Scientist: The target is the probable transcription termination protein NusA from Halococcus morrhuae: MRVTLSDTALRHIALFEDVTGASAVDCLVDDDRVCFLVATGEMSDAIGPDGTTVEQVEERLDKRVSLVENADTAELFVANALAPAVVHNVTISENASTVAYAEVDRADTGVAIGRDGETIETARRLAERQFDIDDIELA

The starting binder is an antibody Fv: VH: EVQLVQSGAEVKKPGSSVKVSCKASGYTFSRYNIGWVRQAPGQGLEWMGYIIPSLGRTDYAQKFQGRVTITADESTTTAYMELSGLTSDDTAVYYCAREYKGSGFDYWGQGTTVTVSS VL: EIVLTQSPDFQSVTPKEKVTITCRASQDIGSYLHWYQQKPDQPPKLLIQYADRSISGVPSRFSGSGSGTDFTLTINGLEAEDAGTYYCQQSYETPYTFGPGTKVDIK

Backbone model:
Amino acid sequence: MRVTLSDTALRHIALFEDVTGASAVDCLVDDDRVCFLVATGEMSDAIGPDGTTVEQVEERLDKRVSLVENADTAELFVANALAPAVVHNVTISENASTVAYAEVDRADTGVAIGRDGETIETARRLAERQFDIDDIELA
Amino acid sequence: EVQLVQSGAEVKKPGSSVKVSCKASGYTFSRYNIGWVRQAPGQGLEWMGYIIPSLGRTDYAQKFQGRVTITADESTTTAYMELSGLTSDDTAVYYCAREYKGSGFDYWGQGTTVTVSS
Amino acid sequence: EIVLTQSPDFQSVTPKEKVTITCRASQDIGSYLHWYQQKPDQPPKLLIQYADRSISGVPSRFSGSGSGTDFTLTINGLEAEDAGTYYCQQSYETPYTFGPGTKVDIK
């Protein structure tokens, strides 16, 4: 299924790629933040030395920026979206709805949820868009 | 080398339509948006709208909504702008220009003068 | 829609002097601001993209600065061929908008 990008998302991706040299395959745009789904293997370029490159993106957007690394499988994708939380396993259940069950290290549950639930919400939105996953549950 | 070559000048009567072509060459046509910008005599620049050729997606300034249609033909690498219901206020030079998704219009056509007179 | 204003409307400047043109946006547009030069009977030419990014082939005397709502184009050492009208343009959101222009003449 093809991901639909708004015109704003396309402009933000172009700016991101111009600043970082990394590619983004998706972009979630909110009032005060933007999340880029970074092409596999390109997180180091996106972040830059001591985070200076992604900080430049934040300055140019005048919004907080978060990054998620893309993956070819739903299980790895969900684990990447919950980073830096340690994810031991991800199981996909495909009944009436498709739910990813992420076994997160108990010490990292707060990290996986994130500030005001931003990490888990972002993970759910990206997983729905990229893999048609209806929800992510922490186990 | 990147070039945008526009169709020639036109003289139109009020109430008619005009269709300006913009032939692009020297780059991968689908990677860039094509915008249309006009300039009335002695006036500033006015953005009319753009097209994302790979998606066929357009966006128009509200002032022109309902009167302007922007299209692109990837097989000929040509964009078109059609403006209907012309009045004397539409007398202007019409430019096409390309942009890489909001990065500024880096190449412009030569302009097409449209004169609307009775 | 986002309104851009420019100051001054007009400058007459001695060659080799510094020219400063300002552009103000009606809301925060981050760095989504571009500068153009237009000479009579020519299409505009992109000088600066993303507020401060140089364009290949544009003389180094042209520079840009600013972010958010306040932006500046500087010509450091004006030359005769720099006479023309300068426009800012935002791409933060559609409809894209241009400033009203600043005309620069050589004295």

Where do they meet?

Colleague: Mostly on the target's helices, along Asp7 to Asp18 and at Arg60 and Leu61, with some neighbouring loop residues. I mark the antibody's heavy and light chain residues HC and LC, numbered sequentially along each chain; unmarked residues are the target's. HC Tyr50 hydrogen bonds to Asp7 and Arg11, HC Arg57 forms a salt bridge with Asp7, and LC Tyr32 rests against His12, Leu15 and Leu61. All structures and binding effects here are computed rather than measured, and may be mistaken.

Scientist: What does asparagine in place of HC Asp59, in CDR-H2, do?

Colleague: Predicted binding is essentially unchanged. The aspartate sits near Asp7, another negative charge. Asparagine removes that pairing but hardly reaches Asp7. Elsewhere, HC Tyr100 gains a hydrogen bond to Glu17 and LC Asp28 loses its packing against Asp62. The start remains the parent, the design on which the next mutant is built.

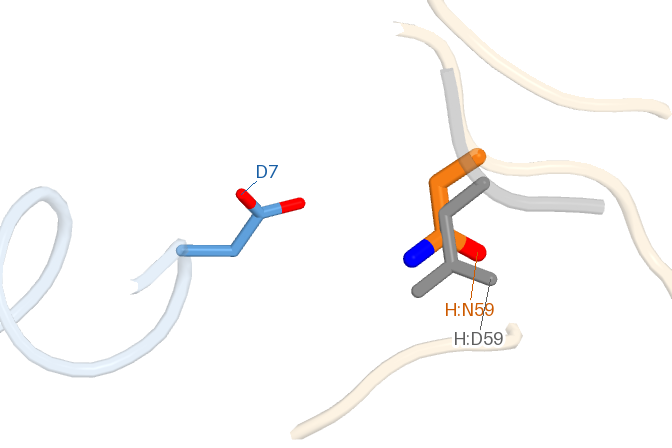
Asparagine in place of HC Asp59 beside Asp7, with the old side chain gray, the new one orange and target residues blue. Dashes in these pictures mark polar contacts in a single prediction; the text goes by what most predictions agree on, which may be fewer bonds.

Scientist: And glutamine in place of LC Asp52, in CDR-L2?

Colleague: That mutant is predicted to bind far worse. The aspartate forms a salt bridge with Arg60, which a neutral amide cannot reproduce. The missing charge is a plausible cause, though the mutant has no reliable modelled position to inspect. The aspartate stays.

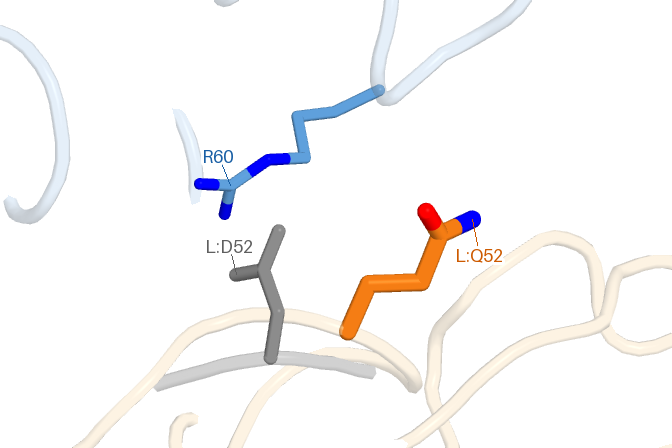
Glutamine in place of LC Asp52, shown with Arg60.

Scientist: What about glutamine in place of HC Asp59?

Colleague: Computed binding goes up, and this becomes the parent. Glutamine removes the like charge near Asp7, and also hydrogen bonds to that residue and packs against it. Since asparagine makes little difference, neutrality alone seems insufficient; glutamine's extra methylene probably brings the amide within reach.

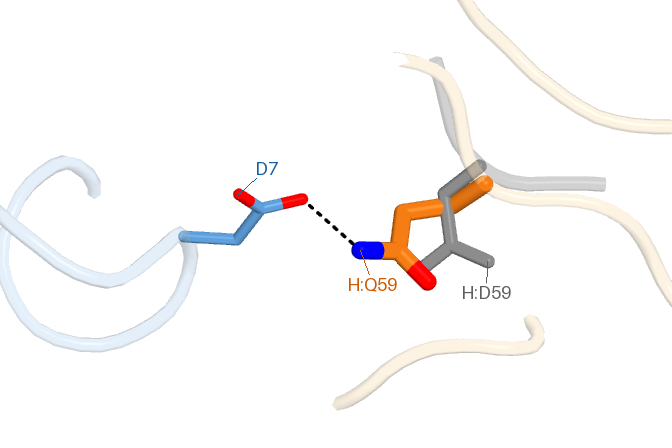
Glutamine in place of HC Asp59, shown with Asp7.

Scientist: How does CDR-L2 respond to leucine in place of LC Tyr50 together with lysine in place of LC Arg53?

Colleague: With a large predicted loss, so neither is kept. In the parent, the tyrosine lies against Leu15 and its backbone hydrogen bonds to Arg60, while the arginine pairs with Asp18. The mutant cannot be placed with confidence. Leucine may fit poorly where a flat ring sat, but this pair cannot separate the two effects.

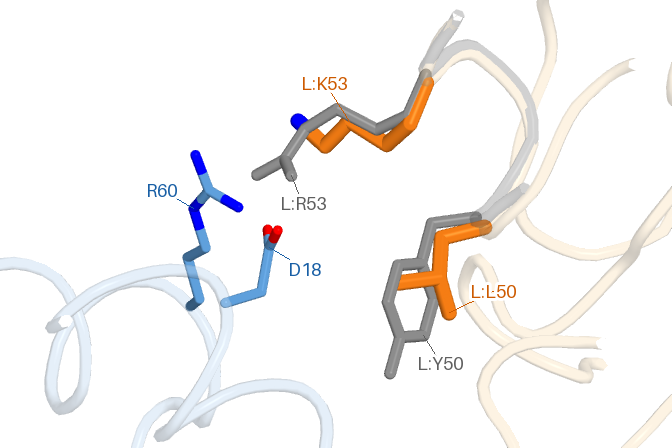
Leucine in place of LC Tyr50 and lysine in place of LC Arg53, with Asp18 and Arg60, and the parent overlaid on the mutant's pose.

Scientist: What happens with aspartate in place of LC Ser91, in CDR-L3?

Colleague: Predicted binding is much weaker, and serine is retained. It hydrogen bonds to Arg11 through its backbone. An acid near an arginine might look attractive, but that bond needs no side-chain charge, and a larger, charged group may be hard to accommodate. There is no dependable mutant structure to check this against.

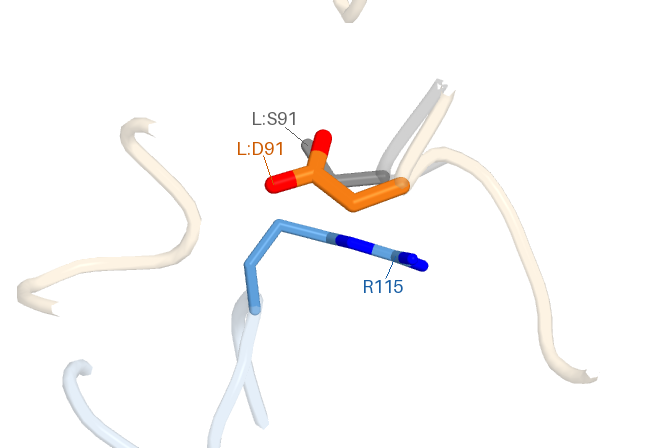
Aspartate in place of LC Ser91, with the target's Arg115, and the parent overlaid on the mutant's pose.

Scientist: And phenylalanine in place of LC Tyr50, on its own?

Colleague: Computed binding drops sharply, leaving the binding geometry uncertain. Phenylalanine keeps both the ring and the backbone, so the parent's contacts with Leu15 and Arg60 don't explain this. The hydroxyl apparently matters, and tyrosine stays.

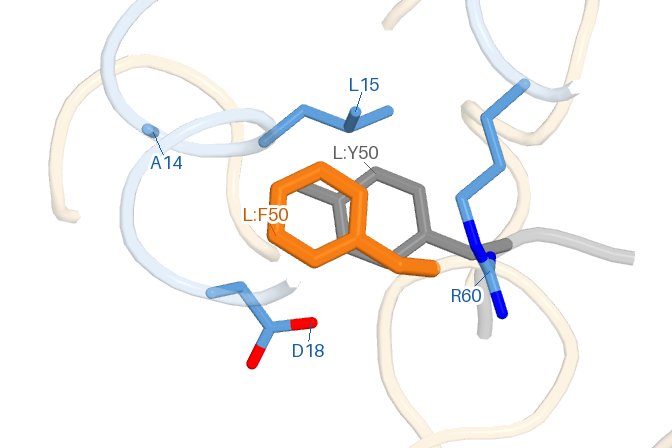
Phenylalanine in place of LC Tyr50, shown with Ala14, Leu15, Asp18 and Arg60.

Scientist: What about lysine in place of LC Gln49, in the framework, combined with lysine in place of LC Arg53?

Colleague: Predicted binding is improved, and both mutations enter the parent. The glutamine has no consistent target contact, whereas LC Lys49 forms a salt bridge with Asp18. LC Lys53 preserves the arginine's bridge to Asp18 and packs against Asp18 and Arg60, despite sharing the latter's charge. LC Tyr32 also gains packing on Arg11. A second positive partner for Asp18 is a reasonable explanation, but the credit belongs to the pair.

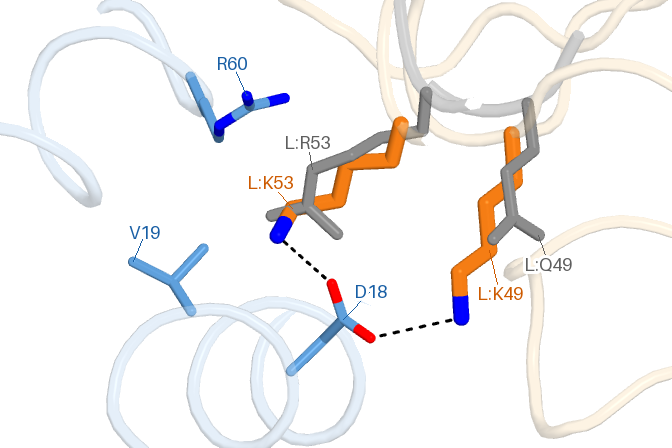
Lysines in place of LC Gln49 and LC Arg53, shown with Asp18, Val19 and Arg60.

Scientist: In CDR-H3, what does valine in place of HC Lys101 do?

Colleague: Computed binding holds about level. Lysine packs against Leu10; valine touches Leu10, Arg11 and Ala14, and HC Leu55 picks up a contact with Met1. The wider contact brings no clear advantage, so the parent stands.

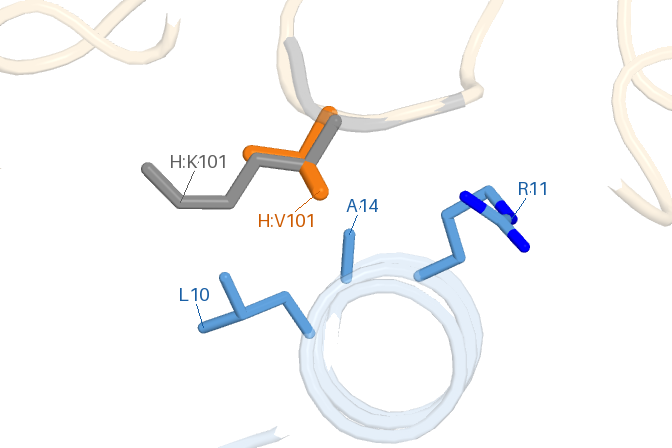
Valine in place of HC Lys101, shown with Leu10, Arg11 and Ala14.

Scientist: And arginine in place of HC Ile52, in CDR-H2?

Colleague: It is predicted to bind much worse and is dropped. Isoleucine only grazes Asp7 and Leu10, and the arginine mutant has no convincing placement. Those faint contacts hardly explain the loss. Perhaps a long, charged side chain disturbs the loop that presents HC Arg57 and HC Gln59 to Asp7.

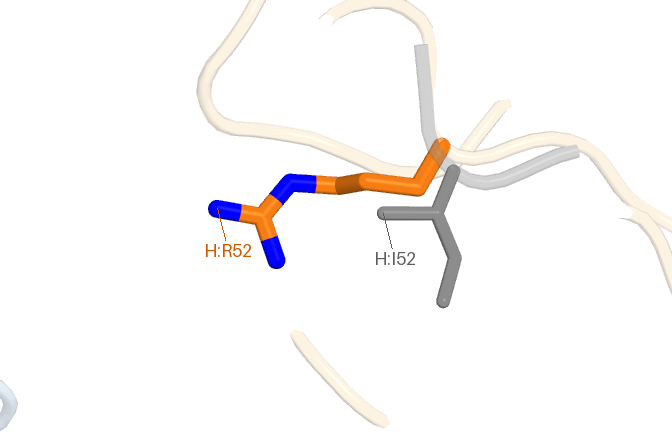
Arginine in place of HC Ile52, with the parent overlaid on the mutant's pose and no target residue near enough to draw.

Scientist: How about tyrosine in place of HC Lys101?

Colleague: There is a slight predicted gain, enough to make this the parent. Tyrosine keeps the packing against Leu10 and extends it to Arg11. Valine also removes the positive charge and reaches both residues without a gain, so the broad aromatic ring may simply fit this surface a little better.

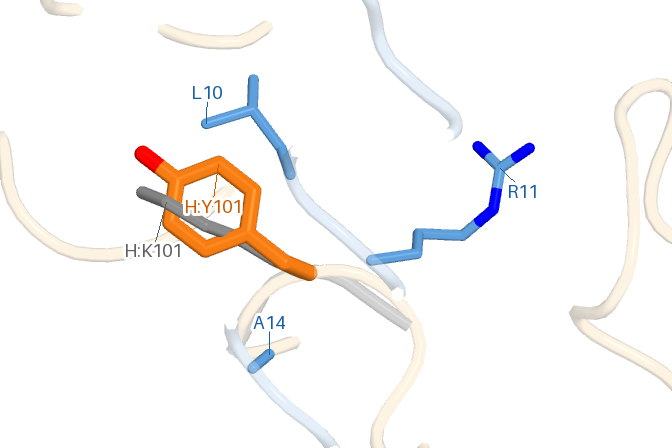
Tyrosine in place of HC Lys101, shown with Leu10, Arg11 and Ala14.

Scientist: In CDR-L1, what comes of histidine in place of LC Asp28?

Colleague: Predicted binding is about the same. The aspartate lies against Asp62, acid beside acid, and histidine substitutes a hydrogen bond to that residue. The chemistry looks more agreeable, but the mutation is not carried forward.

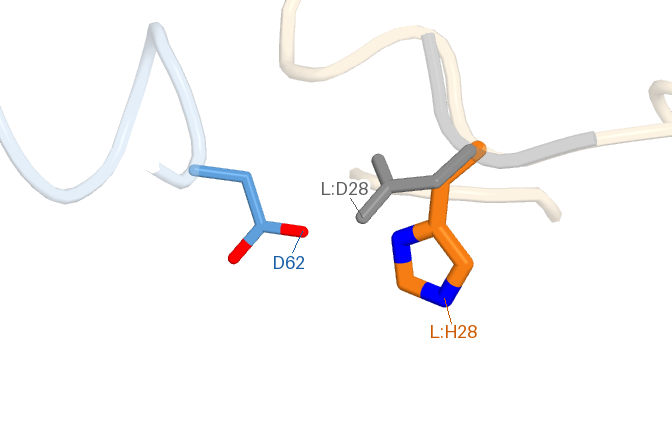
Histidine in place of LC Asp28, shown with Asp62.

Scientist: And glutamine in place of LC Asp28?

Colleague: Again, computed binding scarcely moves, and the parent keeps its aspartate. Glutamine maintains the packing against Asp62 and adds a hydrogen bond. Two replacements thus relieve the like charge without benefit, suggesting that this loop contact matters little, perhaps because water screens it.

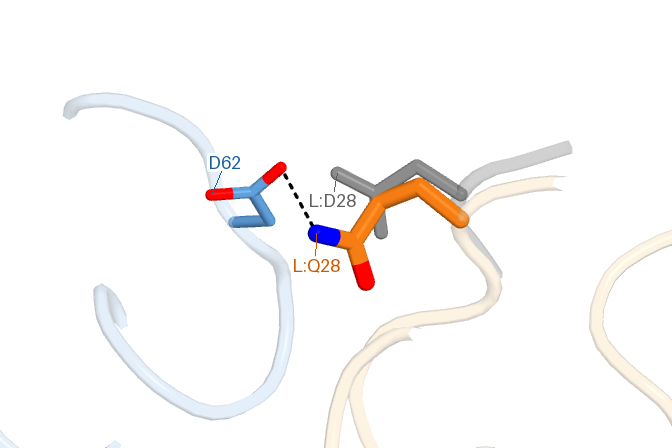
Glutamine in place of LC Asp28, shown with Asp62.

Scientist: What does tyrosine in place of LC Glu93, in CDR-L3, do?

Colleague: Predicted binding is reduced, so glutamate stays. Either residue only brushes Arg11, and the mutant even gains a hydrogen bond from HC Tyr100 to Glu17. Direct contacts don't account for the loss; longer-range attraction between the glutamate and Arg11 might.

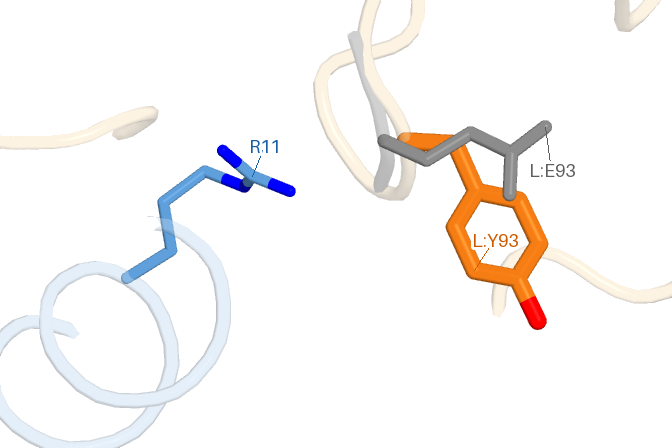
Tyrosine in place of LC Glu93, shown with Arg11.

Scientist: And aspartate in place of HC Gly102, in CDR-H3?

Colleague: Computed binding goes down steeply, and the parent is retained. Glycine makes only marginal contact with Arg11, and no trustworthy arrangement emerges for the mutant. There may be no room for a side chain, or the loop may need glycine's backbone flexibility.

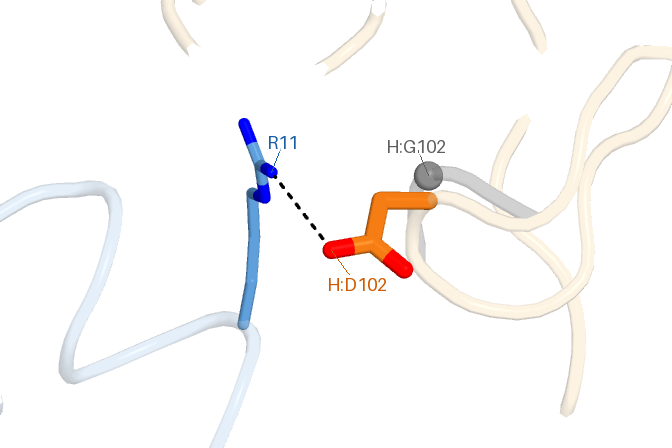
Aspartate in place of HC Gly102, with Arg11, and the parent overlaid on the mutant's pose.

Scientist: Which design comes out best overall?

Colleague: The one carrying HC Gln59, HC Tyr101, LC Lys49 and LC Lys53. It is predicted to bind far better than the start, with a confidently modelled interface. Its sequence is: VH: EVQLVQSGAEVKKPGSSVKVSCKASGYTFSRYNIGWVRQAPGQGLEWMGYIIPSLGRTQYAQKFQGRVTITADESTTTAYMELSGLTSDDTAVYYCAREYYGSGFDYWGQGTTVTVSS VL: EIVLTQSPDFQSVTPKEKVTITCRASQDIGSYLHWYQQKPDQPPKLLIKYADKSISGVPSRFSGSGSGTDFTLTINGLEAEDAGTYYCQQSYETPYTFGPGTKVDIK

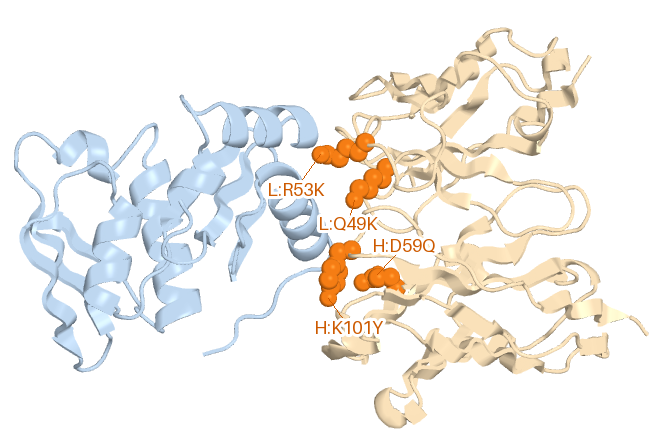
The whole final complex, with the target pale blue, the binder pale orange and the side chains that differ from the start as orange spheres.

Scientist: So what does this target want from a binder?

Colleague: The predictions favor well-placed polar partners for its charged helical residues, with aromatic packing between them. Asp7 takes HC Arg57, HC Tyr50 and a neutral amide with enough reach at HC position 59. Asp18 suits the lysine pair at LC positions 49 and 53, and Arg60 suits the acid at LC position 52. Arg11 is held by HC Tyr50, LC Tyr96 and the backbones of LC Ser91 and LC Tyr92. LC Tyr32 and LC Tyr50 cover Leu15, while tyrosine at HC position 101 is mildly preferred over Leu10 and Arg11.

They disfavor removing the hydroxyl of LC Tyr50, trading LC Asp52 for glutamine or LC Glu93 for tyrosine, and putting larger, charged side chains at LC Ser91, HC Ile52 or HC Gly102, even with an opposite target charge nearby. Relieving the like charge beside Asp62 brings no predicted benefit.